Interviewer: What is the target?

Designer: RelE, the toxin of a bacterial addiction module. The binder is a nanobody.

Interviewer: The target sequence is: MKVIIDDDTYKLLDSLNAKEYAKCLRIIGLLEEHGQVLGMPQSRYISDGLLELRVRGKRELRMFYFFHNKSAFIIHSFIKKTQNTPPQELRKALKKKSEHLRDYNL

The starting nanobody is: QVQLVQSGGGLVQAGGSLRLSCAASVRISSLPLVGWYRQAPGKQRELVADIVGADYINYADSGKGRFTISRDNAKNTVYLQMNRLKPEDTAVYYCHAFRLRGGASLAWGQGTQVTVSS

Computed backbone of the complex, before any changes:
Amino acid sequence: MKVIIDDDTYKLLDSLNAKEYAKCLRIIGLLEEHGQVLGMPQSRYISDGLLELRVRGKRELRMFYFFHNKSAFIIHSFIKKTQNTPPQELRKALKKKSEHLRDYNL
Amino acid sequence: QVQLVQSGGGLVQAGGSLRLSCAASVRISSLPLVGWYRQAPGKQRELVADIVGADYINYADSGKGRFTISRDNAKNTVYLQMNRLKPEDTAVYYCHAFRLRGGASLAWGQGTQVTVSS
């Protein structure tokens, strides 16, 4: 499964310490290897075709992604500061997904 | 797109040593993660060791203190030095690399058999 990563997620990855970075790379690698069969505890379905990669540690990281044209698109990522995903992070990810799909106009 | 070609491996008696080599088709210093996995018959593939970025090294508990991962950027090669080998180390060993920039891409070497006799 090809995995495409948005620029803001690259910036987040570059800001991580080495341990966090390693965990993110390994989980992105699992998504590329397993694709749509990747599940808990590494990945969870959210809603509206949006899924999250789950990175545990001192800081909890989330990378929202969706599948399109046999590829996975990581389009929104953040450091989780509360137990629940903030609604604004979800809304931003869904907006980015809609914009991305409109650009493909298919 | 990243090709990994492995060499080394074979049969060795318990207590012996082997050095595994893995040559990359791209500049290995540009790969954010390179490492080694192994898979014994009937078991799931498991991490042995990896290098993240310039010098962040991880070892699985099973080989910690006995195995050393290294790389030679001039030769585009990553190594796994395995010392004090045990029969439990018998497995197919796989070189592994991850390219992030220009699209995420996972690469595996062809695998090499390591057999440790008692």

Where is the site?

Designer: It lies near RelE's N-terminus, mostly on helices, with a little strand and loop. Numbering is sequential along each chain, with no antibody scheme applied. All the structures and binding outcomes here are computed, not measured.

Interviewer: Each trial mutates the best nanobody so far, the baseline. What about valine's replacement in CDR2, methionine in place of Val52, with tyrosine in place of Phe98 in CDR3?

Designer: The starting design has no reliable pose, so its residues have no known partners. This pair is predicted to bind worse. Its pose is also uncertain, and neither mutation can be singled out.

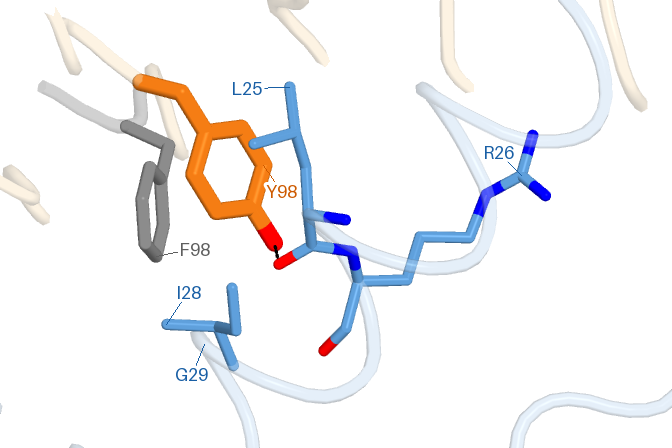
Tyrosine in place of Phe98 near RelE's Leu25, Arg26, Ile28 and Gly29, with the old side chain gray, the new one orange and target residues blue. These views use one predicted model apiece and draw its polar contacts as dashes; the text counts only contacts that most of the models share.

Interviewer: Next, alanine in place of Pro32 in CDR1, and asparagine in place of Arg101 in CDR3?

Designer: Predicted binding is reduced. The pair frees the backbone and removes a positive charge, but without a dependable pose I can't say which matters.

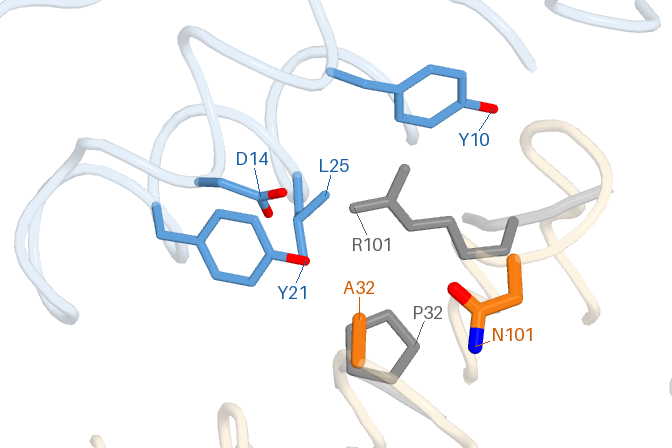
Alanine in place of Pro32 and asparagine in place of Arg101, with RelE's Tyr10, Asp14, Tyr21 and Leu25.

Interviewer: And methionine in place of Arg101 alone?

Designer: Predicted affinity falls. Methionine is long but uncharged, so arginine's charge may be useful, though no contacts confirm it.

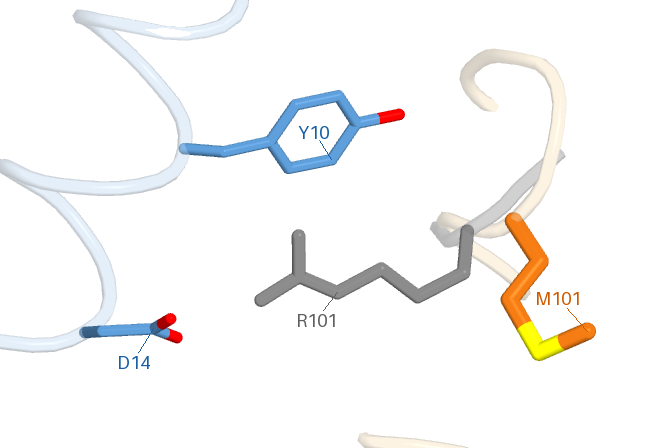
Methionine in place of Arg101, with RelE's Tyr10 and Asp14.

Interviewer: What does leucine in place of Phe98 do?

Designer: Predicted binding is essentially unchanged, and the pose stays unresolved. The aromatic ring seems dispensable, but the baseline stands.

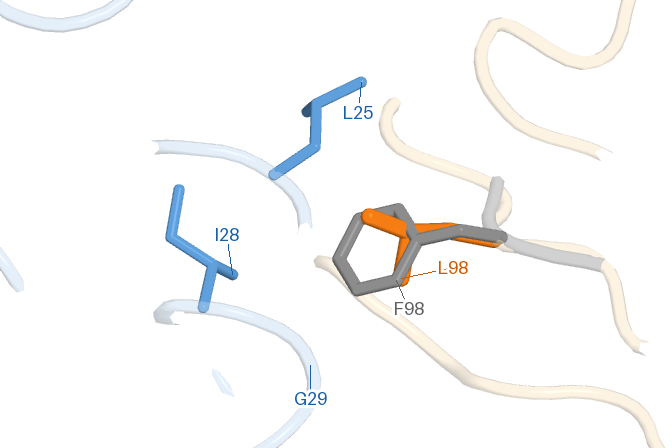
Leucine in place of Phe98, with RelE's Leu25, Ile28 and Gly29.

Interviewer: How about leucine in place of Gly102 and alanine in place of Ser105, both in CDR3?

Designer: That is expected to be a weaker binder. Losing glycine's flexibility or serine's hydroxyl could matter, but no trustworthy structure settles it.

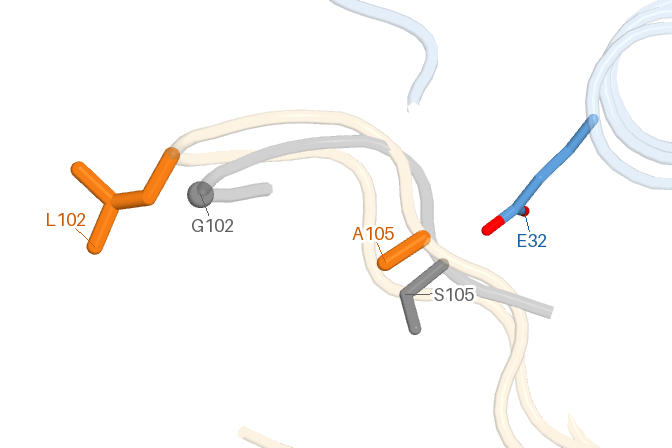
Leucine in place of Gly102 and alanine in place of Ser105, with RelE's Glu32.

Interviewer: Tyrosine in place of Phe98, this time with lysine in place of Arg101?

Designer: It is predicted to bind worse, again with no clear pose. Lysine keeps the charge, but the accompanying tyrosine prevents any conclusion about whether charge is enough.

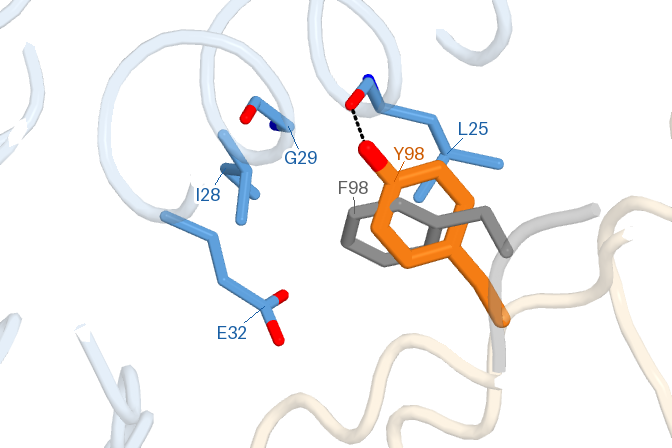
Tyrosine in place of Phe98, with RelE's Leu25, Ile28, Gly29 and Glu32.

Interviewer: What about leucine in place of Ala104, in CDR3?

Designer: Predicted affinity falls. There may be little room for a larger side chain, although the model is too uncertain to show that.

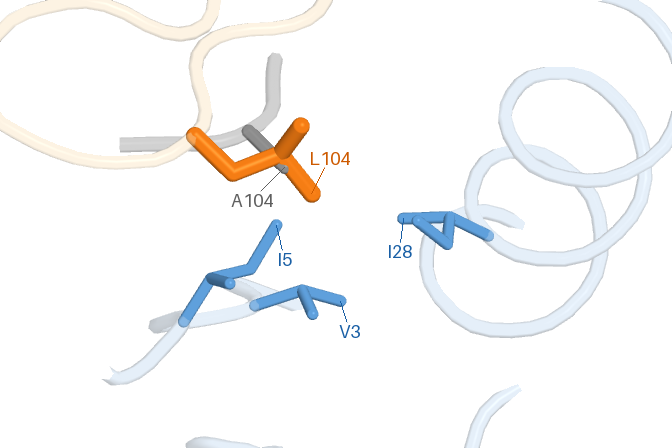
Leucine in place of Ala104, with RelE's Val3, Ile5 and Ile28.

Interviewer: And alanine in place of Gly103, with arginine in place of Ser105?

Designer: Together they reduce predicted binding. The loop gains bulk and charge and loses some freedom, but there are no reliable contacts to explain the result.

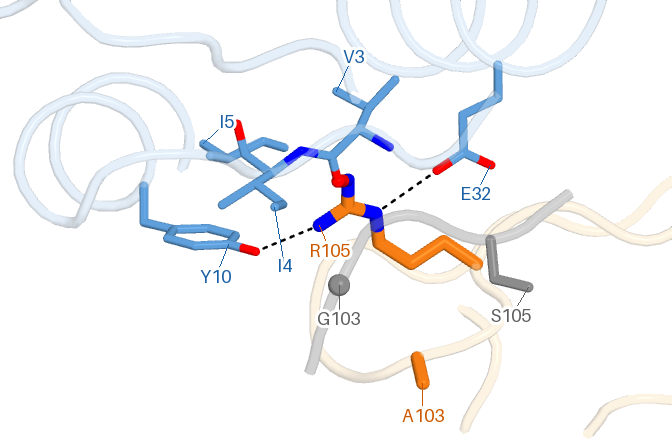
Alanine in place of Gly103 and arginine in place of Ser105, with RelE's Val3, Ile4, Ile5, Tyr10 and Glu32.

Interviewer: What happens with alanine in place of Leu100, also in CDR3?

Designer: The design is expected to be a weaker binder. Its pose is unsettled, but the lost hydrophobic surface is a plausible cause.

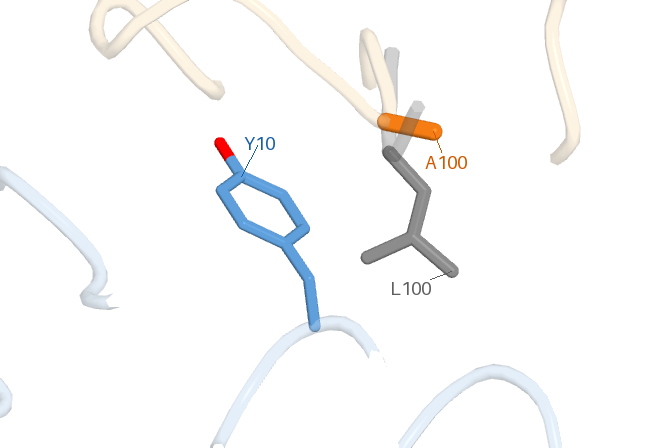
Alanine in place of Leu100, with RelE's Tyr10 and the old binder laid onto the new pose.

Interviewer: Over in CDR2, methionine in place of Tyr56?

Designer: Predicted binding is reduced. A flexible chain may be a poor substitute for a flat ring, though I have no firm pose to check.

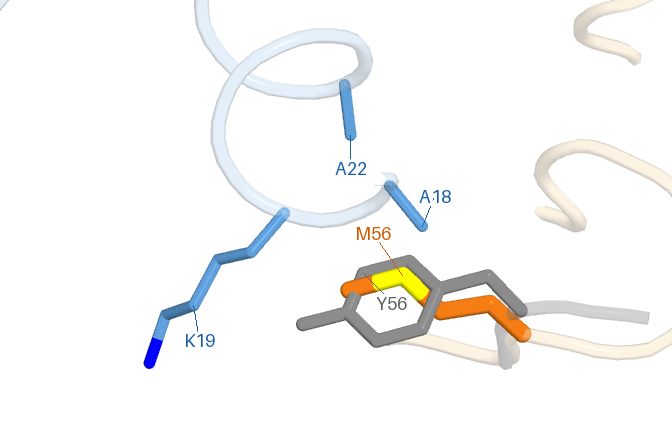
Methionine in place of Tyr56, with RelE's Ala18, Lys19 and Ala22.

Interviewer: In CDR1, tyrosine in place of Leu33?

Designer: That is predicted to bind worse. The placement remains doubtful, so I can only suspect that the ring is too bulky.

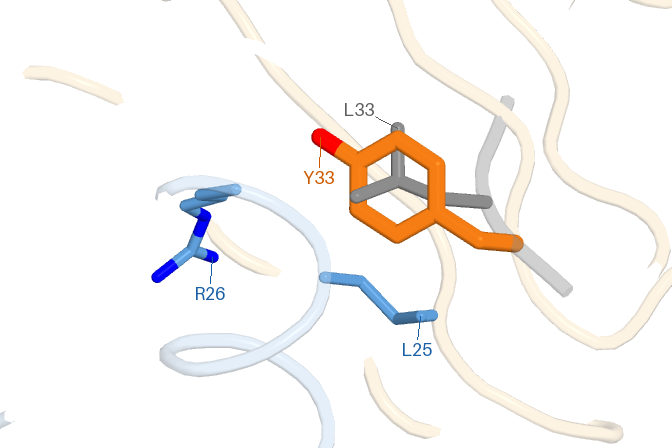
Tyrosine in place of Leu33, with RelE's Leu25 and Arg26.

Interviewer: And glutamine in place of Leu100?

Designer: Predicted affinity falls, with the pose still undetermined. Since both shrinking this residue and making it polar cost something, the position probably needs a sizeable hydrophobic side chain.

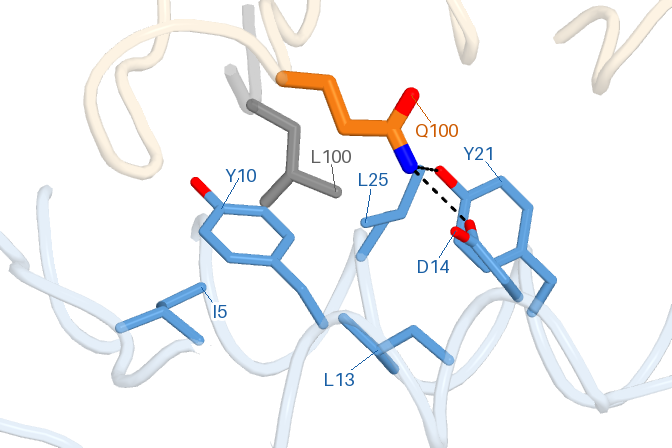
Glutamine in place of Leu100, with RelE's Ile5, Tyr10, Leu13, Asp14, Tyr21 and Leu25.

Interviewer: What about methionine in place of Leu33?

Designer: Leu33 has no assignable contacts. The mutant is predicted to bind better and becomes the baseline. A credible pose now appears, with Met33 resting against RelE's Leu25 and Arg26. Its unbranched, flexible chain can probably fit along those side chains in a way that leucine and tyrosine cannot.

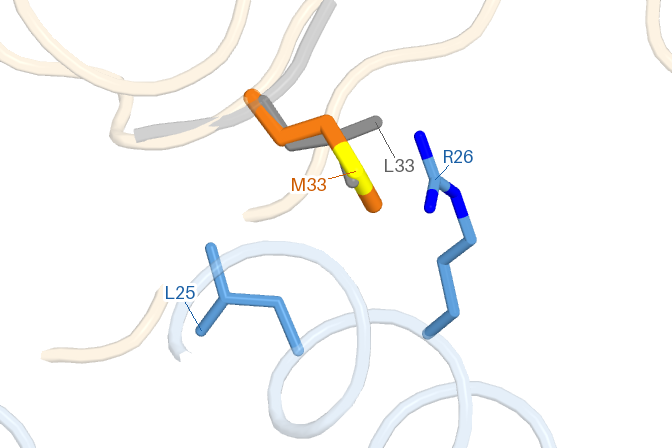
Methionine in place of Leu33, with RelE's Leu25 and Arg26.

Interviewer: From there, phenylalanine in place of Tyr56?

Designer: Tyr56 lies against RelE's Ala18, Lys19 and Ala22. Predicted binding is reduced, and the pose becomes unreliable again. Only a hydroxyl is removed, so it may help in this baseline, but no hydrogen bond is seen that would explain the loss.

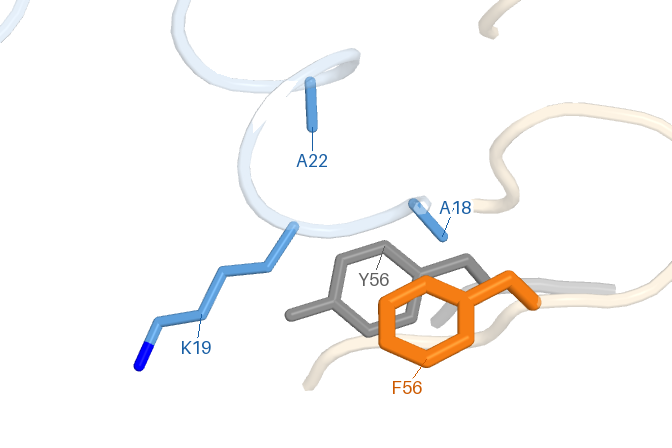
Phenylalanine in place of Tyr56, with RelE's Ala18, Lys19 and Ala22.

Interviewer: How about glutamine in place of Pro32, with valine in place of Leu106 in CDR3?

Designer: Pro32 sits against RelE's Tyr21 and Leu25, and Leu106 against its Gly29, Glu32 and Glu33. Predicted affinity rises, and both mutations are carried forward. Gln32 only grazes proline's partners, while Val106 keeps all of leucine's. In the nanobody framework, Trp108 gains a hydrogen bond to RelE's Glu33, and Arg45 loses its salt bridge to the same residue. The smaller valine may let the nanobody settle differently, but neither mutation can take the credit alone.

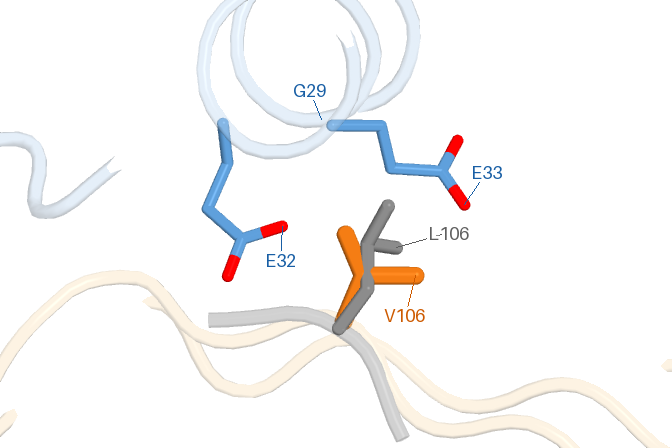
Valine in place of Leu106, with RelE's Gly29, Glu32 and Glu33.

Interviewer: And phenylalanine in place of Met33?

Designer: Met33 contacts RelE's Leu25 and Arg26. This design is expected to be a far weaker binder, and it has no dependable pose. Taken with the tyrosine result, that suggests a rigid ring doesn't fit where methionine can bend.

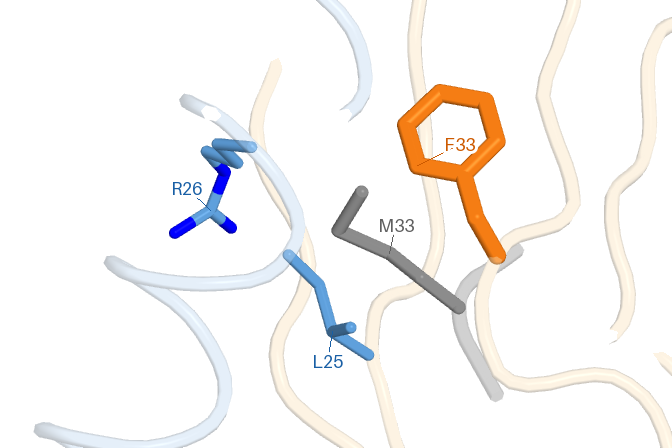
Phenylalanine in place of Met33, with RelE's Leu25 and Arg26.

Interviewer: What does isoleucine in place of Phe98 do?

Designer: Phe98 touches RelE's Leu25, Ile28 and Gly29. Predicted binding is improved, making this the new baseline. Ile98 keeps only Leu25, but the nanobody's Gln32 now sits more firmly on RelE's Tyr21 and Leu25. A compact side chain may allow its neighbors to approach more closely. Leucine made no real difference in the starting design, so isoleucine's shape or the intervening mutations probably matter too.

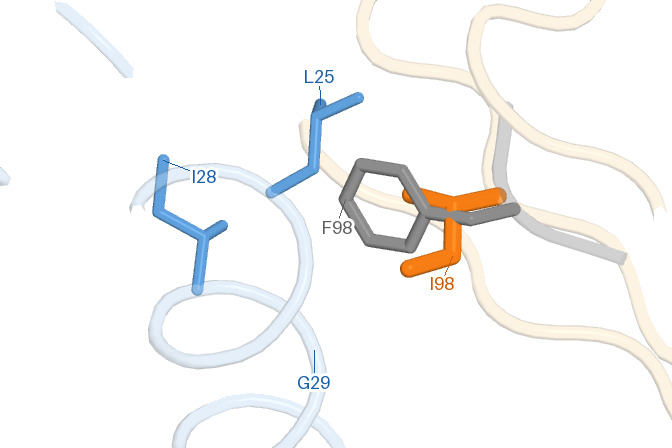
Isoleucine in place of Phe98, with RelE's Leu25, Ile28 and Gly29.

Interviewer: Next, alanine in place of Gln32, with aspartate in place of Asn58 in CDR2?

Designer: Gln32 rests on RelE's Tyr21 and Leu25, and Asn58 just brushes its Arg26. The pair is predicted to bind better, and both join the baseline. Asp58 forms a salt bridge with Arg26, Ala32 retains Leu25, and the nanobody's Leu100 now reaches RelE's Tyr21. Aspartate adds a complementary charge at nearly the same size, and alanine may make room for Leu100. Their effects can't be separated, and Ala32 was earlier part of an unfavorable pair.

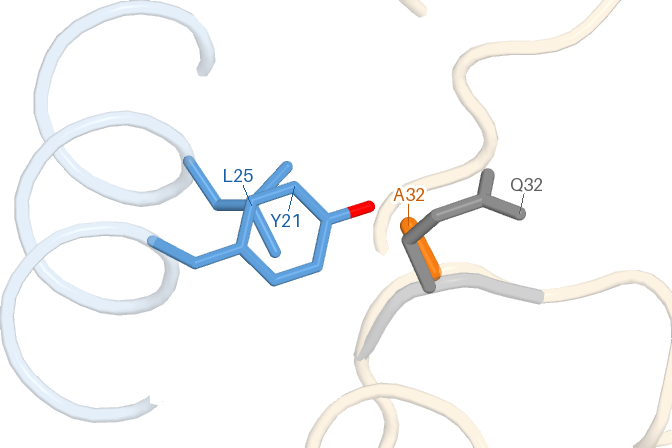
Alanine in place of Gln32, with RelE's Tyr21 and Leu25.

Interviewer: And phenylalanine in place of Tyr56 on this baseline?

Designer: Here Tyr56 contacts RelE's Ala18 and Lys19. Predicted binding stays about the same, so tyrosine remains. Phe56 touches only Ala18. The same mutation was costly earlier, which suggests that the improved interface depends less on this position.

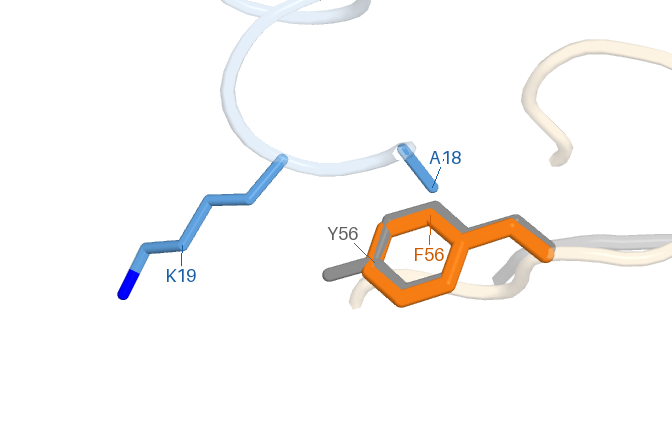
Phenylalanine in place of Tyr56, with RelE's Ala18 and Lys19.

Interviewer: Which design comes out best overall?

Designer: The one with alanine in place of Pro32, methionine in place of Leu33, aspartate in place of Asn58, isoleucine in place of Phe98 and valine in place of Leu106. It is predicted to bind far better than the start, though its modelled interface is only moderately certain.

Its sequence is: QVQLVQSGGGLVQAGGSLRLSCAASVRISSLAMVGWYRQAPGKQRELVADIVGADYIDYADSGKGRFTISRDNAKNTVYLQMNRLKPEDTAVYYCHAIRLRGGASVAWGQGTQVTVSS

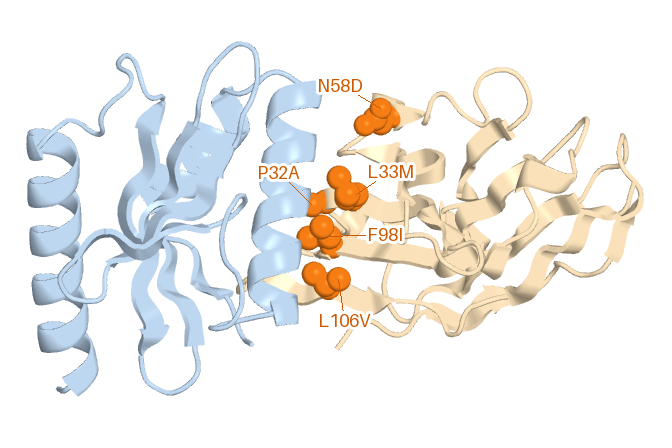
The final complex, with RelE pale blue, the nanobody pale orange and the side chains that differ from the start as orange spheres.

Interviewer: So what does this target want from a binder?

Designer: The predictions favor small or aliphatic side chains around RelE's Leu25, supplied by the nanobody's Ala32, Met33, Ile98 and Leu100. Position 33 does best with flexible methionine, which also covers RelE's Ala22 and Arg26. Position 100 favors a sizeable hydrophobic residue: leucine also lies against RelE's Tyr10 and Tyr21, and its backbone hydrogen-bonds to Tyr10.

Beside that patch, RelE's Arg26 suits acidic partners, forming salt bridges with the nanobody's Asp50 and Asp58. Also in CDR2, Val52 covers RelE's Tyr21 and Ala22, and Tyr56 lays its ring against the target's Ala18 and Lys19. In CDR3, the small Ala104 makes a backbone-to-backbone hydrogen bond with RelE's Val3, and the compact Val106 meets the target's Gly29, Glu32 and Glu33. The nanobody's Trp108 adds a hydrogen bond to that Glu33.

The predictions argue most clearly against aromatic rings at nanobody position 33. With less structural support, they also disfavor shrinking Leu100 or making it polar, enlarging Ala104, and putting methionine in place of Tyr56 or Arg101.